Side-chain substitutions in a minibinder for a DUF3892 protein

The target is a DUF3892 domain-containing protein from unclassified Nitrososphaerota.

Target sequence: MGEKWADYLVSAVEYGPGRRIERVMQHEDTGGELGEGTVIDRSTLASNISRGVRYATVFDASSKWRLGEAIRCHRVGSGNAIRTDENRAEYDHLGMLPELK

Starting binder sequence: DDDDDDARITDVYFKFYDNRGIPWAEPYVAVYFRVLRPDGNWELWQFPGLSYAGKDLTDPKVRAKAKKEAKKVAKKLKKELKAKLAA

Backbone model:
Amino acid sequence: MGEKWADYLVSAVEYGPGRRIERVMQHEDTGGELGEGTVIDRSTLASNISRGVRYATVFDASSKWRLGEAIRCHRVGSGNAIRTDENRAEYDHLGMLPELK
Amino acid sequence: DDDDDDARITDVYFKFYDNRGIPWAEPYVAVYFRVLRPDGNWELWQFPGLSYAGKDLTDPKVRAKAKKEAKKVAKKLKKELKAKLAA
Repeated sequence: MGEKWADYLVSAVEYGPGRRIERVMQHEDTGGELGEGTVIDRSTLASNISRGVRYATVFDASSKWRLGEAIRCHRVGSGNAIRTDENRAEYDHLGMLPELK
Repeated sequence: DDDDDDARITDVYFKFYDNRGIPWAEPYVAVYFRVLRPDGNWELWQFPGLSYAGKDLTDPKVRAKAKKEAKKVAKKLKKELKAKLAA
């Protein structure tokens, strides 16, 4: 149907030191197709997730996409971690996404 | 950075995505690896696996065949993941 799976889908990630996300490529889910990619930084991504914006990973499959997993943000120590698994480790992890160019 | 056996792949499993109701997505079988790092943290690594575009992944016979094929691909993906973890 036209029901959205998420609000945005993440197709690529750039990690900095300590496996901390620097930037991601996101695509808006319009219900029928994914929009063009837009790069956002970690602080924007974390803020959006904490406000209830739904994020998941996605893999480019030429003419279509392959859906990944929901992206969660959880508090650890004095900050947060952004992960697709339910592990409460203090570093970010979005699984096997291509590096952002 | 010579600690090749510091991270261990402790499990492999598969998830079937039939993608009903998601027009931009194709049906496929994802391959997941659970990795245990030496510090006790674990990670879940999802690979895009095998495409099943044009197939009905709700059909048990299709799912059984897809799982067999995914197990074969998982051996190759495990080598790729080990190389990634060693870097």

All structures and binding effects described here are computed, and however reasonable they seem, none has been measured.

Candidate 1 makes three substitutions in the starting binder, the first parent: E26→D, Y32→Q and E43→H. Loop residue E26 forms a salt bridge with target R66, while strand residues Y32 and E43 hydrogen-bond to target E69 and Y91, respectively. Predicted binding is much weaker. No reliable complex emerges, so the loss cannot be traced to a particular contact.

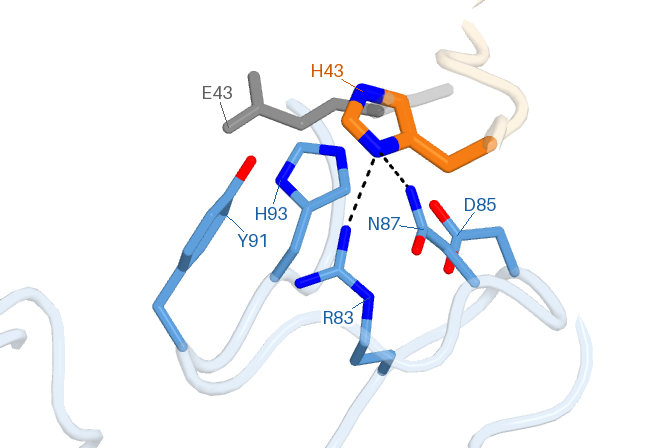
E43→H near target R83, Y91 and H93, with the old side chain gray, the new one orange and target residues blue. Only one of the repeated predictions is pictured each time, with dashes for its possible hydrogen bonds; a bond that most other predictions lack is treated as absent in the text.

Candidate 2 carries L44→H in the binder's third strand. L44 rests against target D85, and its backbone hydrogen-bonds to D85 and H93. Predicted affinity is essentially unchanged, and the parent stays. Histidine keeps all these contacts, probably because they depend largely on the main chain.

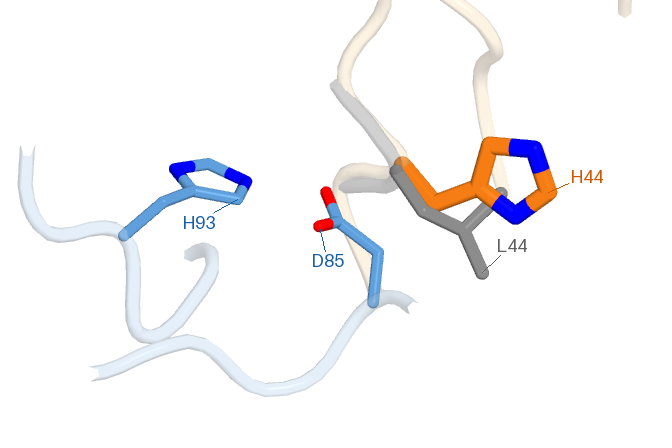
L44→H beside target D85 and H93.

Candidate 3 combines R37→Y, W45→L and Q46→S, all in strands. R37 grazes target Y91, W45 covers H93, G95 and M96, and Q46 lies against F59 and G68. Predicted affinity is lower. Y37 makes no lasting contact, L45 retains only M96, and S46 merely brushes that residue. The two smaller side chains probably leave target surface uncovered.

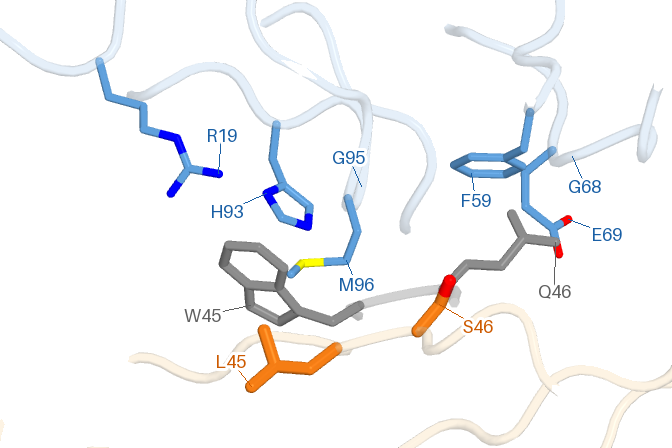
W45→L and Q46→S near target F59, G68, H93 and M96.

Candidate 4 introduces K15→L, E26→N and F47→E. K15, in the first strand, pairs with target E69, E26 pairs with R66, and F47, in the third strand, touches M96. The result is far weaker predicted binding, with no dependable bound structure. Removing two complementary charges and placing a carboxylate by a methionine could each contribute.

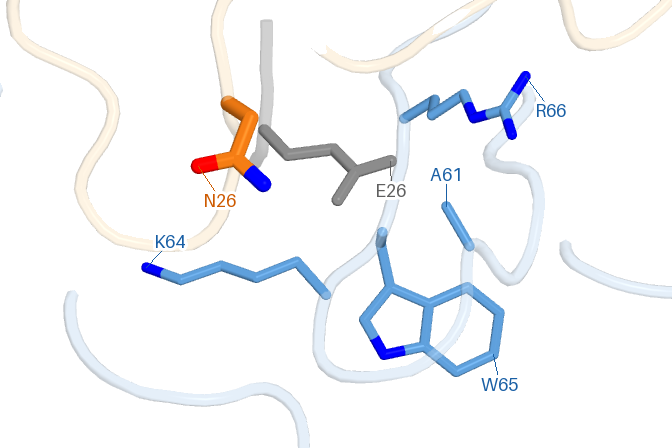
E26→N near target K64, W65 and R66.

Candidate 5 has A25→V, at a loop position that only skims target K64 and W65. Predicted affinity is much lower, and the binder cannot be placed with confidence. Alanine's sparse contacts do not explain this, although a branched side chain might disturb the loop between W24 and E26, both of which bond to the backbone of target W65.

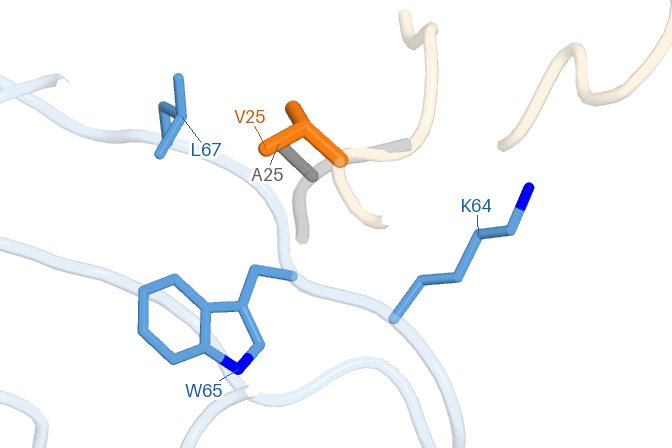
A25→V beside target K64, W65 and L67.

In candidate 6, E43→M replaces a glutamate that hydrogen-bonds to target Y91 and leans on Y91 and H93. Predicted binding is about as strong as before, so the parent is retained. Methionine loses the hydrogen bond but touches both rings and also target R19. The added packing may offset the lost polar contact.

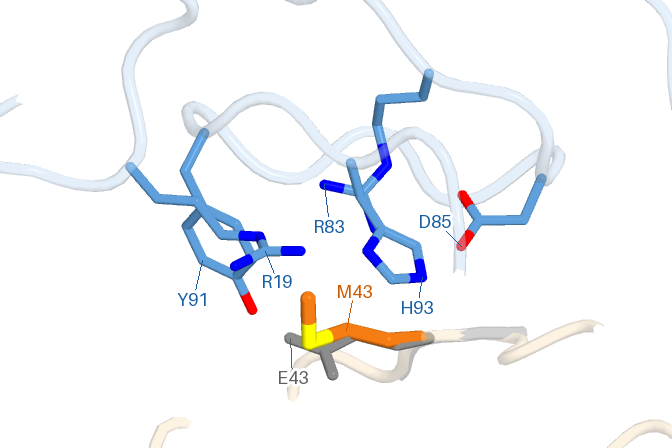
E43→M among target R19, Y91 and H93.

Candidate 7 carries W24→Y. This loop tryptophan sits among target L9, D29, E33, L34, V58 and W65, hydrogen-bonding to D29 and, backbone to backbone, to W65. Predicted affinity is higher, and this candidate becomes the parent. Tyrosine keeps both bonds, gives up E33 and V58, and reaches L67. Binder Y17, P23 and A25 also gain contacts with target W5, G31 and L67, respectively. The smaller ring seems to let the surrounding loop settle more closely while still supplying a donor for D29.

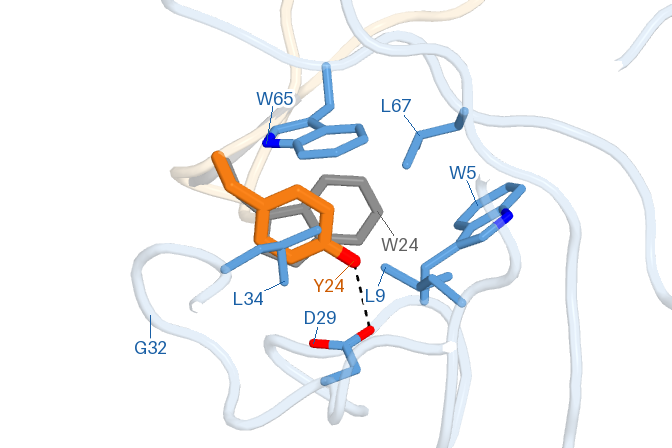
W24→Y among target L9, D29, L34, W65 and L67.

Candidate 8 makes E26→V, Y28→F and F47→Y. E26 has its salt bridge to target R66, and F47 touches M96. Y28, in the second strand, lies on R66 and L67 and hydrogen-bonds to the L67 backbone. Predicted binding is much weaker. All three replacements keep their packing, but the salt bridge and the Y28 hydrogen bond disappear, suggesting that nonpolar contact alone is insufficient here.

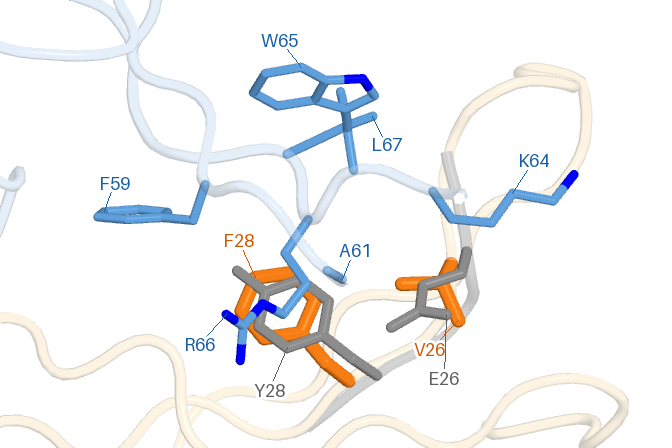
E26→V and Y28→F near target K64, R66 and L67.

Candidate 9 brings together P23→V, E43→R and E80→S. Loop residue P23 touches target G31 and bonds through its backbone to K64, E43 engages Y91 and H93, and E80, in the helix, just reaches M96. The combination has lower predicted affinity. V23 shifts to target G32, S80 has no stable contact, and R43 keeps the Y91 bond but approaches target R19. Repulsion between the arginines is one possible cause, as is the loss of proline's rigidity.

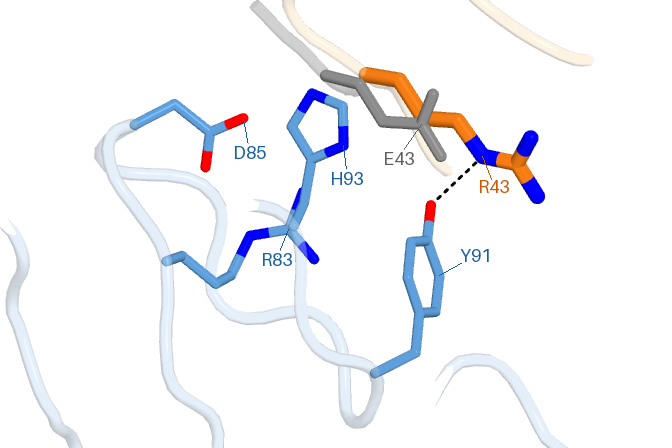
E43→R near target R83, D85, Y91 and H93.

Candidate 10 contains E26→D, L50→R and S51→F. All three loop positions face target R66, E26 through its salt bridge and the others only glancingly. Predicted binding is far weaker, and no trustworthy complex results. A shortened acid, a new positive charge and a bulky ring could all upset the fit around this arginine.

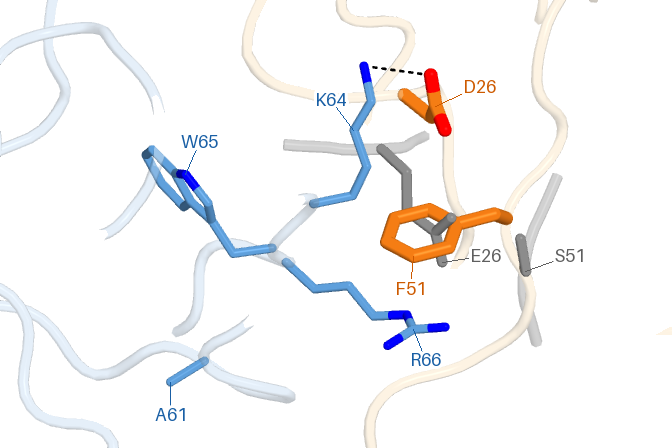
E26→D and S51→F near target K64, W65 and R66.

Candidate 11 changes only Y28→L, replacing the ring that spans target R66 and L67 and bonds to the L67 backbone. Predicted affinity is much lower. Leucine touches R66 alone, and binder Y17 loses target W5 and L67. Tyrosine's reach and hydroxyl group appear to help seat this part of the binder.

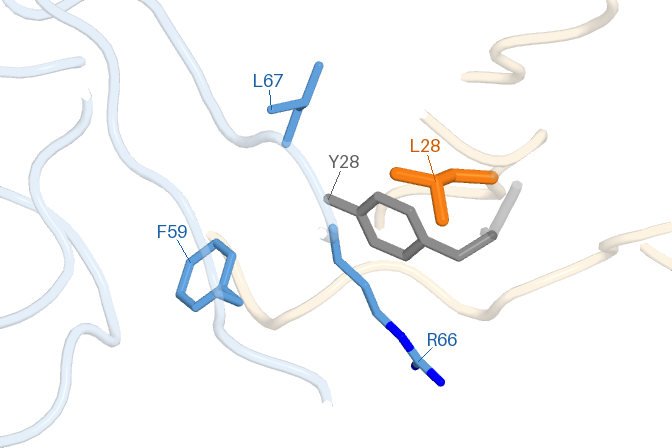
Y28→L near target F59, R66 and L67.

Candidate 12 has L44→V, at the strand position whose backbone bonds to target D85 and H93. Predicted binding is weaker. Valine preserves both bonds and the packing on D85, so the contacts offer no explanation. Since histidine was tolerated, valine's shortness or its branching next to the backbone may be responsible.

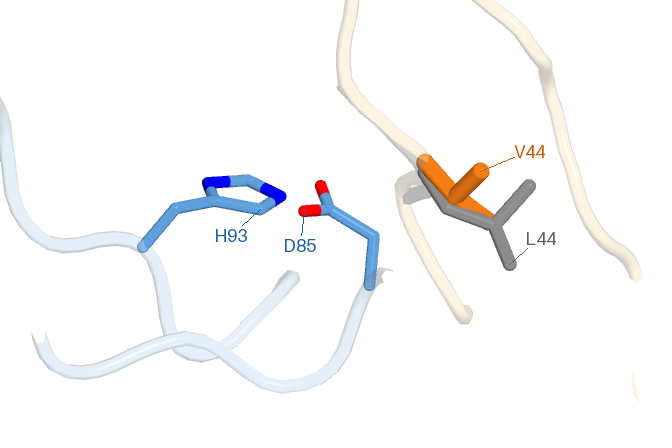
L44→V beside target D85 and H93.

Candidate 13 combines Y24→L, E43→D and E80→D. Y24 nestles by target L9, L34 and W65 and bonds to D29, E43 bonds to Y91, and E80 barely reaches M96. Far lower affinity is predicted, with no credible binding arrangement. Leucine has neither a ring nor a donor for D29, which makes it a likely cause, though its effect is not isolated.

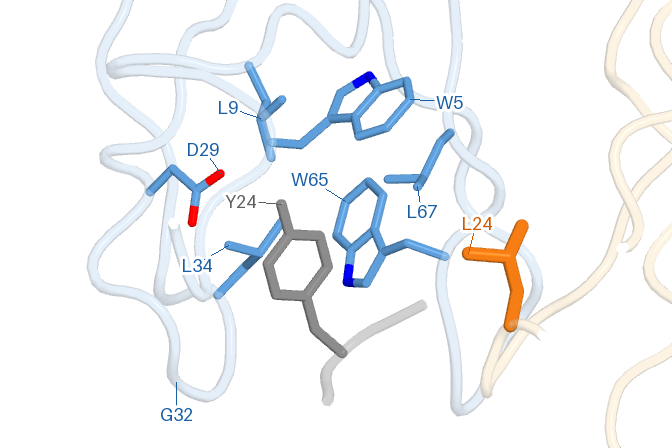
Y24→L, overlaid on the parent's pose, among target L9, D29, L34 and W65.

Candidate 14 carries Y17→N, A25→V and W45→Y. Y17, in the first strand, touches target W5 and L67 and hydrogen-bonds to E69. A25 contacts L67, and W45 covers H93, G95 and M96. Predicted binding is much weaker. N17 makes no persistent contact, V25 moves to W65, Y45 loses G95, and binder Y24 no longer packs against L9 or D29. A25→V was damaging alone in the starting binder, so it may account for much of this.

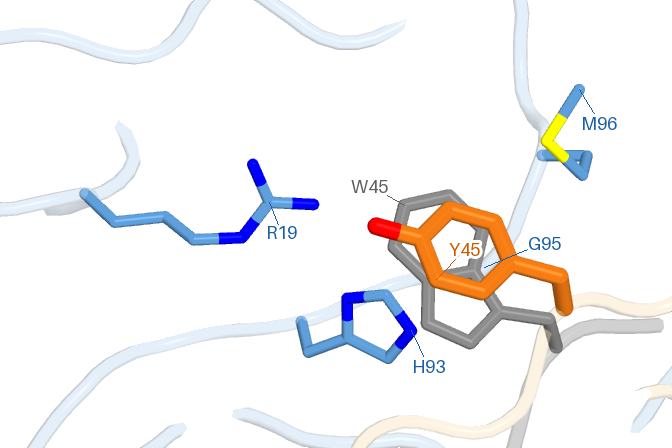
W45→Y near target H93, G95 and M96.

Candidate 15 makes P48→L in the loop after the third strand. P48 rests on target F59, and its backbone hydrogen-bonds to R66. Predicted affinity is considerably lower. Leucine touches both residues, but that bond is gone, as are those from binder Q46 to the backbone of target L67 and E69. Proline probably holds the loop in a shape that supports these bonds.

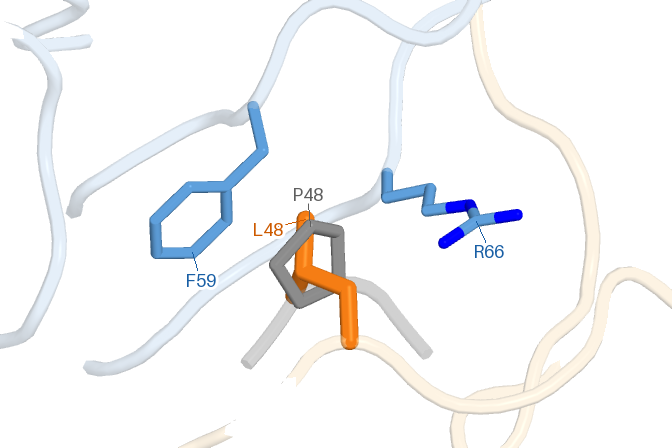
P48→L beside target F59 and R66.

Candidate 16 has E26→D by itself. E26 packs against target K64 and R66, pairs with the R66 charge and bonds to the W65 backbone. Predicted binding is far weaker. Aspartate retains the salt bridge and backbone bond but loses the packing on R66, while binder Y24 loses target L9 and its hydrogen bond to D29. The shorter acid may displace the loop as it reaches for the arginine. This substitution could also explain much of the loss in candidates 1 and 10.

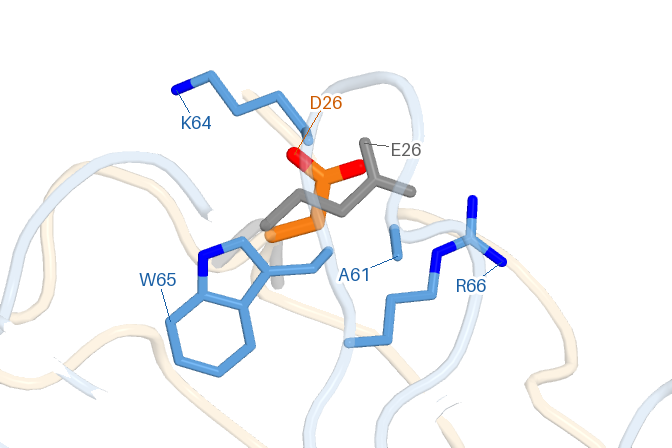
E26→D near target K64, W65 and R66.

Candidate 17 introduces D5→N, G21→N and E43→D. D5, near the binder's N terminus, has no regular target contact, loop residue G21 grazes target E3, and E43 engages Y91 and H93. Predicted affinity is higher, and all three substitutions are kept. N5 still makes no steady contact, but N21 packs against E3 and adds side-chain and backbone hydrogen bonds to it. D43 keeps its Y91 and H93 contacts and forms a salt bridge with target R83, despite lying near the like charge of D85. Either new interaction could supply the gain. The result also makes E43→D a less likely cause of the loss in candidate 13.

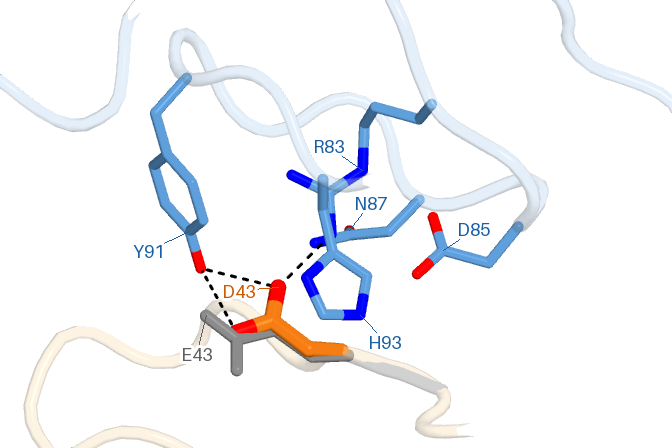
E43→D among target R83, D85, Y91 and H93.

Candidate 17 is the best design overall. It carries D5→N, G21→N, W24→Y and E43→D, its modelled interface is well defined, and its predicted binding is much stronger than that of the starting binder.

Final binder sequence: DDDDNDARITDVYFKFYDNRNIPYAEPYVAVYFRVLRPDGNWDLWQFPGLSYAGKDLTDPKVRAKAKKEAKKVAKKLKKELKAKLAA

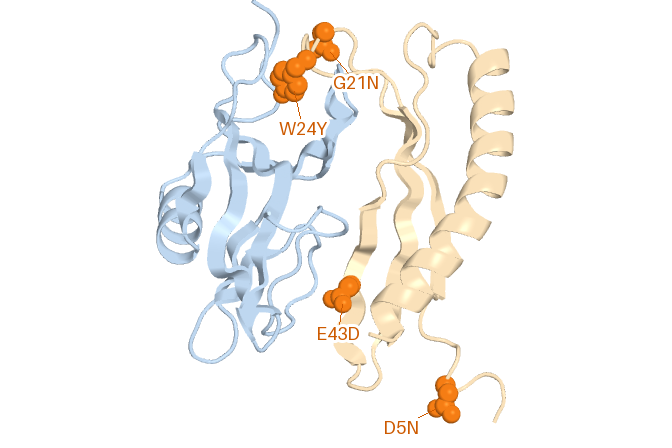
The final complex, with the target pale blue, the binder pale orange and the side chains that differ from the start as orange spheres.

The predictions favor a binder that fits closely along the target strand from K64 to E69. They prefer tyrosine at binder position 24, filling the site by target L9, L34 and W65 and bonding to D29. They also favor a small alanine at 25, a full-length glutamate at 26 against R66, tyrosine at 28 for the L67 backbone, and proline at 48 by F59. Binder K15, Y17 and Y32 provide charged and polar partners for target E69, and N21 does so for E3, though none of these was tested alone.

The binder's third strand supplies a second contact area, through backbone bonds at 42 and 44 and the packing of W45, Q46 and F47 over target F59, H93, G95 and M96. Position 43 is more tolerant, accepting glutamate or methionine, and the best design uses aspartate there to reach target R83. Position 44 accepts leucine or histidine. The clearest things to avoid are valine at 25 or 44, a shorter acid at 26, and leucine at 28 or 48. With less certainty, the predictions also argue against a nonaromatic residue at 24, a positive charge at 43 and smaller side chains at 45 and 46.